The target is a flavin reductase family protein from Actinomycetes.

Target sequence: MTLSTTTNTGTEGISSERYREVMRHYPSGVAAVASLDPETGAPCGLIVGTLASLSLDPALITFSIDRASATWPKISRSGKFTVSLLAEGQQHVARALSGRREDKFAGLEWSLSPQRTPQIDGATGWIHATINREVDGGDHVLVIADVVGMSASGGGRPMIFHGGRLGGVAEPDPGLSDLLRP

Starting minibinder sequence: QTPYESLVDYFDSGDFFDFAQENDGKALRDFLSNFAKKNGAKDTPIQLAYKAAKDIQNDLLKNMLLDFVYE

Here is the predicted structure of the unmutated complex.
């Protein structure tokens, strides 16, 4: 039994280091969230790894945003956005929307959705949404959004973030695939 | 602009994105060790990564840094 300095261990909860040590093992998808800046009319966007389905009825999604984000206030003021589900091979999109550089959309292929929100060409799917509410999540804000339209591209493999790297999914196990087919 | 502010700007950039895709975690730790040496900082590479991450605005790049430093 260790008795020395253990009196102060765990008194401050989980360290950021421990939190990340564990969470890096959990893979995520990668999505672009984009709108037109209501002040300038220019496209703006950011990358999230926290997109999740929330509800089928009503149709809701969630994701979280760092409170330090300079881009989210622009999207929040617009109140609407498109989520583009990035495909394996779209690392250039993730790169462009993750930097602080001016004119993040200059090298991207994108178009306007029916609600006039930017959607990234070549994604595996698109979700057009309006903000339902923003919920306190500590150093992040949890966004809940109403889905107003969505579509799938019919193909492509998803981009995966895991262990600090961007990649895709492994090929299915042929044996498992046989078991899952009738 | 301080060396620390320049470090944060680098990690919050496409240049770091490219570095992380092209290199391993040891290369990142070596980069941070050299930064500490050049600037008289006493921090370890891991300590520097966590300090910088607090000022990175982009969650993908922040998590890339924090996950990658352990590789």
């Amino acid at each position: 039994m260790t008795l020395s300095t253990t009196t102060n261990t765990g008194t401050e909860g989980i360290s950021s280091e421990r939190y990340r040590e564990v969470m890096r093992h959990y893979p995520s998808g990668v999505a672009a969230v984009a709108s037109l800046d209501p002040e300038t009319g220019a496209p703006c966007g950011l990358i999230v790894g926290t997109l999740a389905s929330l509800s089928l009825d009503p149709a809701l999604i969630t994701f979280s945003i760092d409170r330090a984000s300079a881009t989210w206030p622009k999207i929040s003021r617009s109140g609407k956005f498109t989520v583009s589900l990035l495909a394996e091979g779209q690392q250039h999109v993730a790169r462009a929307l993750s930097g602080r550089r001016e004119d993040k959309f200059a090298g991207l292929e994108w178009s306007l959705s029916p609600q006039r929100t930017p959607q990234i060409d070549g994604a595996t799917g698109w979700i057009h949404a309006t903000i339902n509410r923003e919920v306190d999540g500590g150093d992040h804000v949890l966004v809940i959004a109403d889905v107003v339209g969505m579509s799938a591209s019919g193909g492509g493999r998803p981009m995966i973030f895991h262990g600090g790297r961007l990649g895709g999914v492994a090929e299915p196990d042929p044996g498992l695939s046989d078991l899952l087919r009738p | 602009q301080t060396p620390y502010e320049s470090l944060v700007d680098y990690f919050d950039s496409g240049d770091f994105f490219d570095f992380a895709q092209e290199n391993d975690g040891k290369a990142l730790r070596d980069f941070l060790s050299n930064f500490a040496k050049k600037n008289g900082a006493k921090d370890t590479p891991i300590q520097l990564a966590y300090k910088a991450a607090k000022d990175i605005q982009n969650d993908l790049l922040k998590n890339m840094l924090l996950d990658f430093v352990y590789e």

All structures and binding outcomes described here are computed predictions, and none is an experimental measurement.

## Round 1: Asn23 to Arg

Binder Asn23, a loop residue whose backbone hydrogen-bonds to target Arg165, is changed to Arg. The predicted effect on binding is neutral, and the starting design remains the parent sequence. Arg23 makes the same backbone bond, which probably depends little on the side chain.

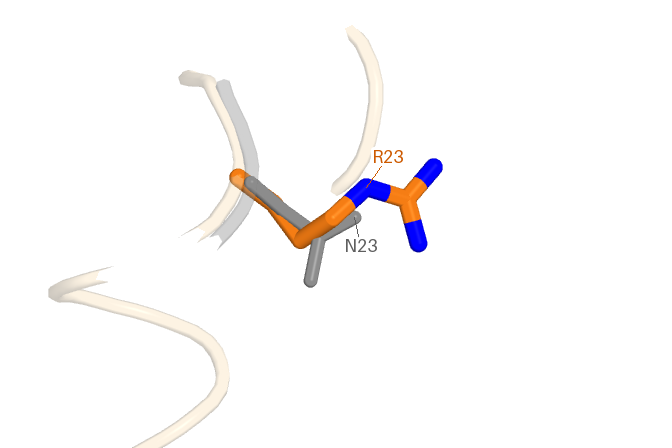
Asn23 to Arg, with the old side chain in gray and the new one in orange; target residues, blue in close-ups, are too distant to appear here. Only one of the repeated predictions is pictured each time, with dashes for its possible hydrogen bonds; a bond that most other predictions lack is treated as absent in the text.

## Round 2: Asp59 to Tyr

Asp59, in binder helix 5, is replaced by Tyr. The aspartate rests against target His140 and hydrogen-bonds to it, while lying near the like-charged target Asp66. Once Tyr is introduced, the design is predicted to become a far weaker binder, and the substitution is dropped. The variant cannot be placed reliably on the target, so its contacts are unknown. An aromatic ring may be too bulky for this polar site.

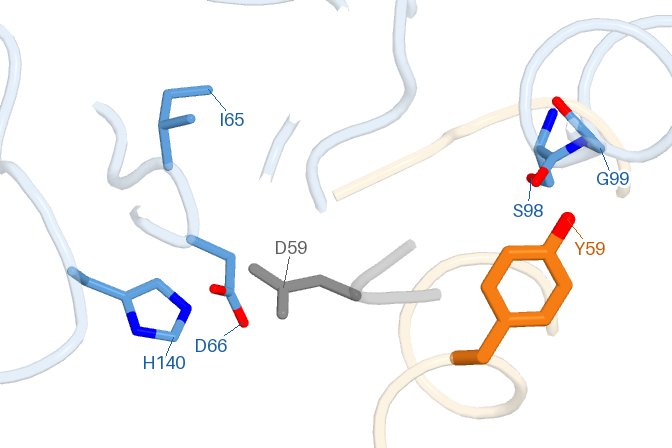
Asp59 to Tyr, superimposed on the pose of the parent sequence, with target Ile65, Asp66, Ser98, Gly99 and His140.

## Round 3: Tyr50 to Phe

Tyr50, which lies in binder helix 4 against target Ser16 and Glu17, becomes Phe. Carrying this substitution, the binder is predicted to bind better than the parent sequence, and Phe50 is carried forward.

The ring keeps both neighbors and also reaches target Arg20. Elsewhere, binder Asp12 gains a main-chain hydrogen bond with target Arg100 and binder Phe68 meets target Arg165, while binder Asp67 loses its bond to the backbone of target Gly164. Removing a hydroxyl with no evident partner on the target may let the ring settle closer without burying a polar group.

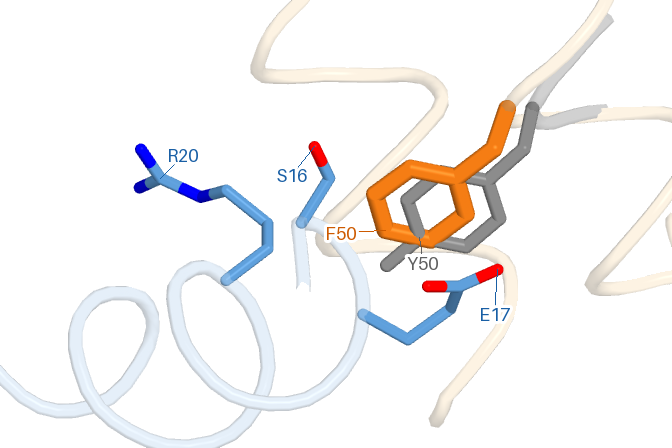
Tyr50 to Phe, with target Ser16, Glu17 and Arg20.

## Round 4: Asn63 to Glu and Met64 to Glu

Adjacent residues of binder helix 5 both become Glu. Asn63 hydrogen-bonds to target Arg20 and touches it and target Phe161, while Met64 lies against target Phe161 and Leu166. The pair is expected to weaken binding greatly and is not kept. No dependable bound arrangement emerges. Placing carboxylates against a hydrophobic patch is plausibly costly, because they must shed water, but the effects of the two substitutions cannot be separated.

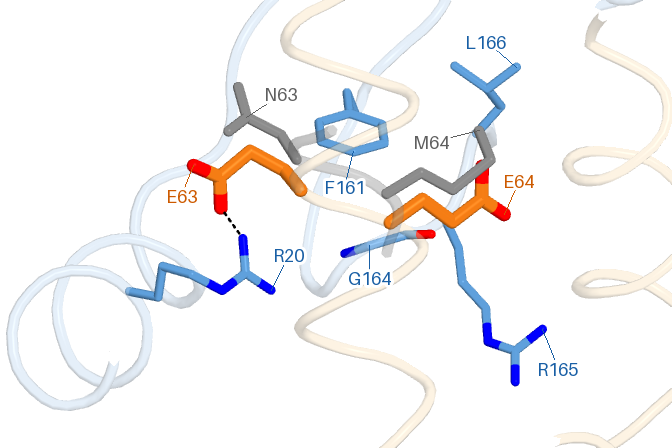
Asn63 to Glu and Met64 to Glu, with target Arg20, Phe161, Gly164, Arg165 and Leu166.

## Round 5: Asn58 to His and Leu66 to Asp

Binder Asn58, a loop residue that touches and hydrogen-bonds to target Ser98, becomes His. Binder Leu66, which leans on target Arg20 from helix 5, becomes Asp. Engineered into the parent sequence, these substitutions loosen predicted binding, and both are discarded.

His58 contacts target Ser98, Gly99 and Arg100, and hydrogen-bonds to the Gly99 backbone and target Lys104. The new aspartate forms a salt bridge with Arg20. However, binder Phe50, Asp59 and Asn63 lose their packing against target Glu17, His140 and Arg20, respectively. The added polar bonds may not repay that loss, though neither substitution can be blamed alone.

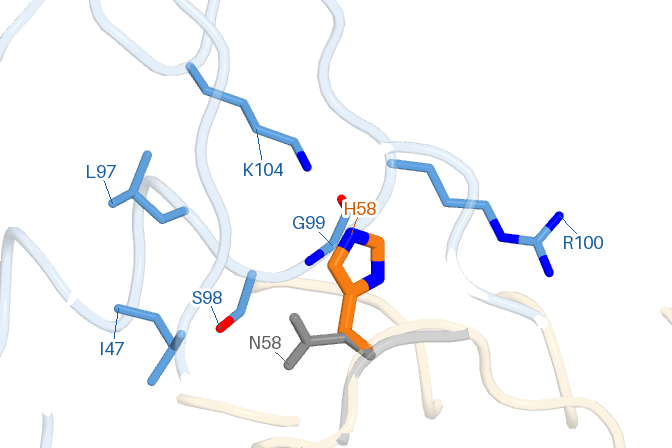
Asn58 to His, with target Ile47, Leu97, Ser98, Gly99, Arg100 and Lys104.

## Round 6: Asp67 to Trp

Asp67 in binder helix 5 is changed to Trp. The aspartate forms a salt bridge with target Arg20, hydrogen-bonds through its backbone to target Arg24, and fits against target Arg24, Gly163 and Gly164. With Trp, computed binding comes out far weaker than for the parent sequence, so Asp67 stays.

The indole spreads over more of the target, including Met23 and Phe161, but the salt bridge and backbone bond disappear. Broader contact apparently cannot replace a small acidic group beside these arginines.

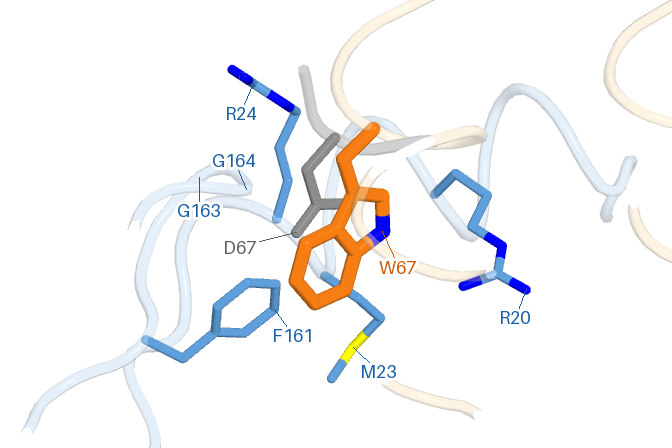
Asp67 to Trp, with target Arg20, Met23, Arg24, Phe161, Gly163 and Gly164.

## Round 7: Asn58 to Ser

Binder Asn58, the loop residue that contacts and hydrogen-bonds to target Ser98, is shortened to Ser. The modelled effect on binding is favorable, and the variant becomes the parent sequence. Ser58 still touches Ser98 but lacks the hydrogen bond, so the contacts do not explain the gain. A smaller side chain may simply fit more easily against this target loop.

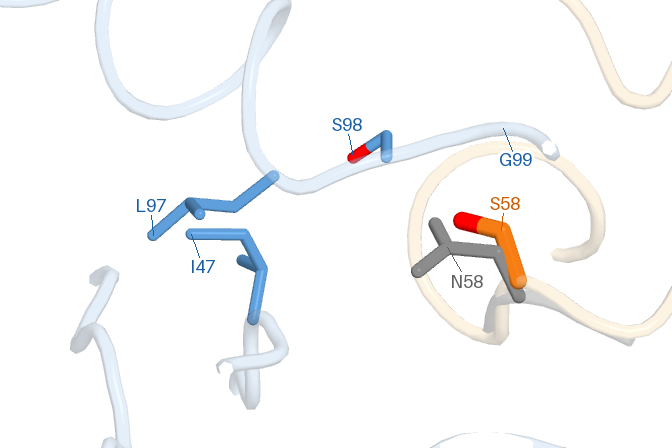
Asn58 to Ser, with target Ile47, Leu97, Ser98 and Gly99.

## Round 8: Asp12 to Glu and Glu71 to Asp

Binder Asp12 becomes Glu, and the C-terminal Glu71 becomes Asp. From its loop, Asp12 engages target Arg100 through packing, a salt bridge and a main-chain hydrogen bond, while Glu71 pairs with target Arg165. Once both are introduced, the design is predicted to be neither a tighter nor a weaker binder, and the parent sequence stands.

Both salt bridges survive, although the main-chain bond at position 12 is lost. Side-chain length seems to matter little here, perhaps because the flexible arginines can adjust.

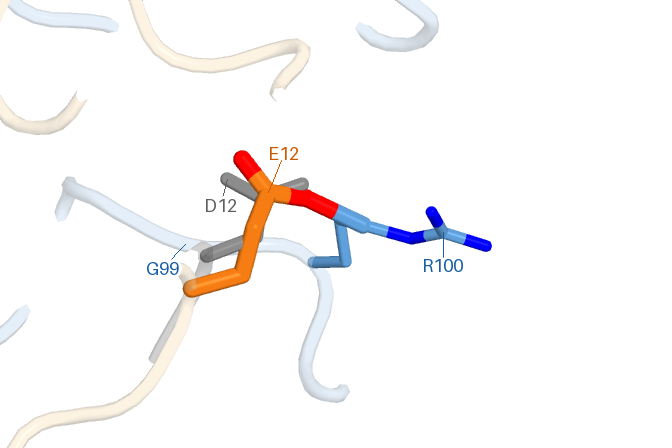
Asp12 to Glu, with target Gly99 and Arg100.

## Round 9: Asp59 to Glu

Binder Asp59, which now touches target Asp66 and His140 and hydrogen-bonds to the latter, is lengthened to Glu. Carrying Glu59, the binder is expected to bind like the parent sequence, which is retained. The bond to His140 and the nearby like charge both persist, while the packing is lost. Compared with Tyr, Glu probably fits because it preserves the chemistry of the aspartate with little extra bulk.

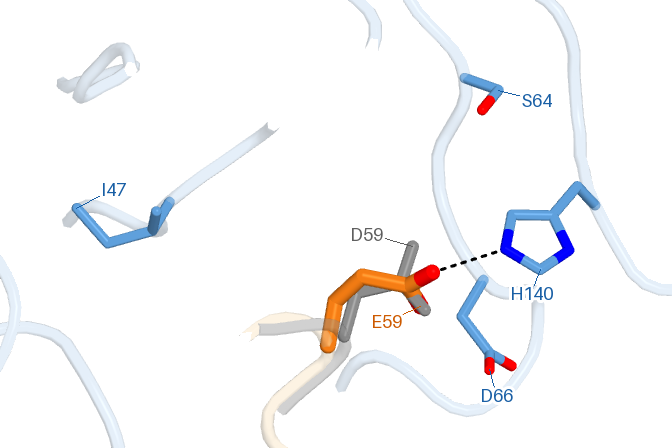
Asp59 to Glu, with target Ile47, Ser64, Asp66 and His140.

## Round 10: Gly14 to Met and Leu61 to Phe

Gly14 in binder helix 2, whose backbone hydrogen-bonds to target Arg95, becomes Met. Leu61 in binder helix 5, which touches target Ser98, becomes Phe. Together they are expected to weaken binding severely, and neither is kept.

Met14 contacts target Arg95 and Arg101 but loses the backbone bond, and Phe61 still meets Ser98. Binder Phe17 and Asp18 no longer rest against target Ala94 and Arg95, respectively, and binder Asp12 loses its main-chain bond with target Arg100. Added bulk at either or both positions may push the surfaces apart.

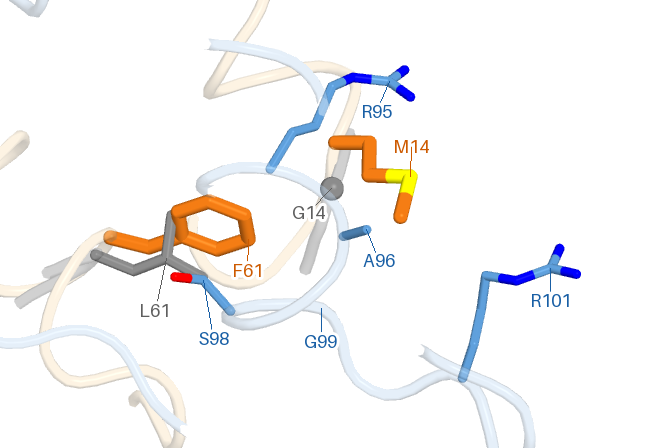
Gly14 to Met and Leu61 to Phe, with target Arg95, Ala96, Ser98, Gly99 and Arg101.

## Round 11: Phe17 to Tyr

Phe17 in binder helix 2, nestled among target Gln91, Ala94, Arg95 and Leu166, is changed to Tyr. Placed in the parent sequence, the substitution loosens modelled binding and is rejected.

Tyr17 keeps these neighbors and adds a hydrogen bond to the Gln91 backbone, while binder Asp59 loses its packing against target His140. The contacts offer no clear explanation, although partly burying the hydroxyl may cost more than its bond returns.

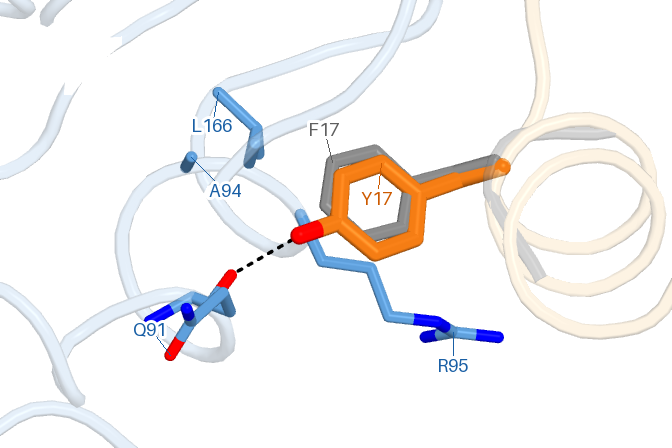
Phe17 to Tyr, with target Gln91, Ala94, Arg95 and Leu166.

## Round 12: Asp59 to Tyr and Asp67 to Leu

In binder helix 5, Asp59 becomes Tyr and Asp67 becomes Leu. The former hydrogen-bonds to target His140, and the latter bonds to target Arg20 and Arg24. With both substitutions, predicted binding comes out much weaker than for the parent sequence, which is unchanged.

Tyr59 leaves His140 for target Val48 and Gly49. Leu67 stays against target Arg24, Gly163 and Gly164 but makes neither the salt bridge nor the backbone bond. Both changes could contribute, but Tyr59 alone is already very unfavorable in round 2, so the cost of Leu67 is unresolved.

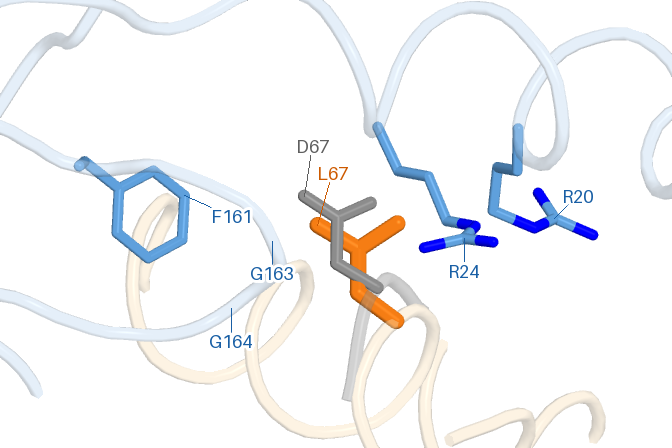
Asp67 to Leu, with target Arg20, Arg24, Phe161, Gly163 and Gly164.

## Round 13: Phe68 to Ile and Tyr70 to Leu

Near the end of binder helix 5, Phe68 becomes Ile and Tyr70 becomes Leu. Phe68 touches target Arg165, while Tyr70 lies along target Arg20, Glu21 and Arg24 and hydrogen-bonds to the backbone of target Glu17. The computed effect on binding is favorable, and both substitutions enter the parent sequence.

Ile68 adds contact with target Gly164, and Leu70 exchanges the hydrogen bond for packing against Glu17. Binder Gln21 now bonds to the target backbone at Gly164 and Leu166, and binder Asp67 regains its bond to Gly164. Smaller aliphatic side chains may let the helix seat more closely, though the credit belongs to the pair.

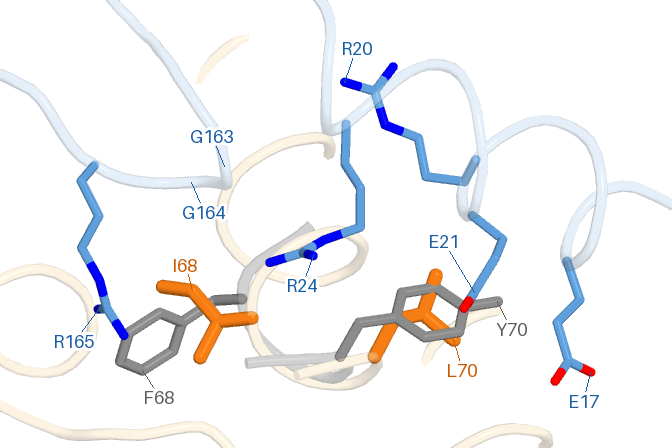
Phe68 to Ile and Tyr70 to Leu, with target Glu17, Arg20, Glu21, Arg24, Gly164 and Arg165.

## Round 14: Leu60 to Phe

Leu60 in binder helix 5, which contacts target Ile47 and Phe161, becomes Phe. Once the ring is introduced, predicted binding is neither tighter nor weaker, and Leu60 is retained. Phe60 additionally reaches target Val30 and Leu166, but other contacts lapse, including the backbone bond from binder Asp55 to target Arg100. The gains and losses may cancel.

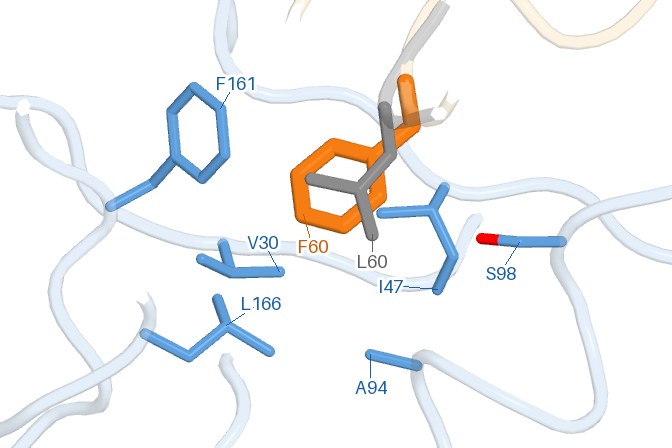
Leu60 to Phe, with target Val30, Ile47, Phe161 and Leu166.

## Round 15: Ser58 to Ala

Binder Ser58, in the loop against target Ser98, becomes Ala. Carrying Ala58, the binder is modelled to bind like the parent sequence, and Ser58 stays. Alanine makes the same contact, suggesting that the advantage of Ser over Asn comes from small size rather than from the hydroxyl.

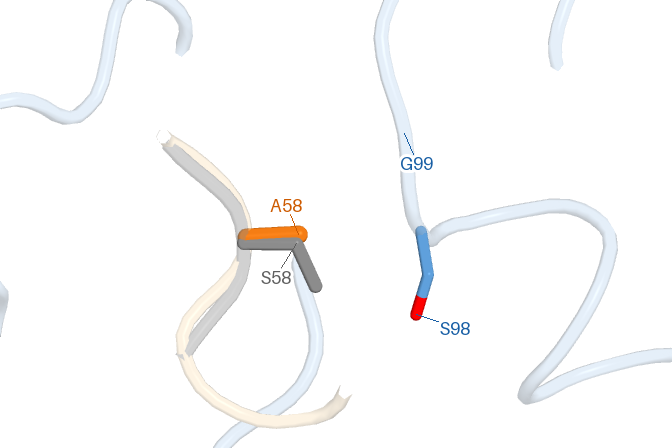
Ser58 to Ala, with target Ser98 and Gly99.

## Round 16: Glu71 to Gln

The binder's terminal Glu71, which forms a salt bridge with target Arg165, becomes Gln. The substitution is expected to leave binding as is and is not adopted. Gln71 hydrogen-bonds to the same arginine, so the charge appears dispensable.

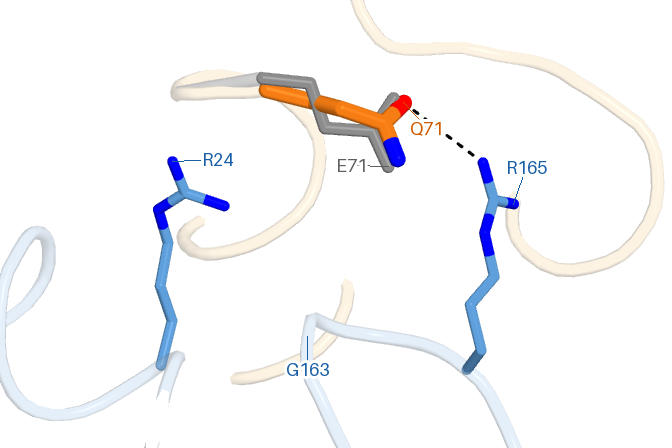
Glu71 to Gln, with target Arg24, Gly163 and Arg165.

## Final design and target preferences

The best design combines Tyr50 to Phe, Asn58 to Ser, Phe68 to Ile and Tyr70 to Leu. It is predicted to bind far better than the starting design, and its interface is modelled with confidence.

Final sequence: QTPYESLVDYFDSGDFFDFAQENDGKALRDFLSNFAKKNGAKDTPIQLAFKAAKDIQSDLLKNMLLDIVLE

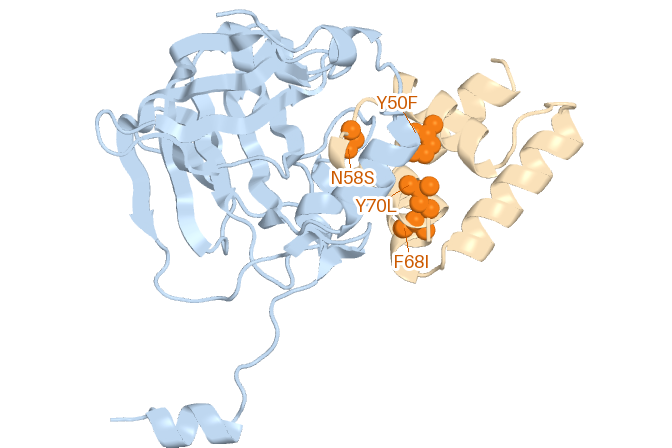
The final complex, with the target in pale blue, the binder in pale orange and side chains that differ from the start as orange spheres.

The predictions favor a hydrophobic center bordered by acidic residues. Binder Phe17, Leu60 and Met64 together cover target Ile47, Phe161 and Leu166, and position 60 also accepts Phe. Around them, binder Asp9 and Asp12 pair with target Arg100, binder Asp18 with target Arg95, and binder Asp67 with target Arg20.

On the binder, the predictions prefer Phe to Tyr at positions 17 and 50, and favor Ser or Ala at 58, Asp or Glu at 59, and Ile68 together with Leu70. Positions 12 and 71 tolerate conservative changes, and 23 accepts Arg. The changes to avoid are Tyr at 59, Trp at 67, paired glutamates at 63 and 64, His58 combined with an aspartate at 66, and joint enlargement of 14 and 61. Overall, predicted binding to this target appears to reward close fit more than extra bulk or additional side-chain hydrogen bonds.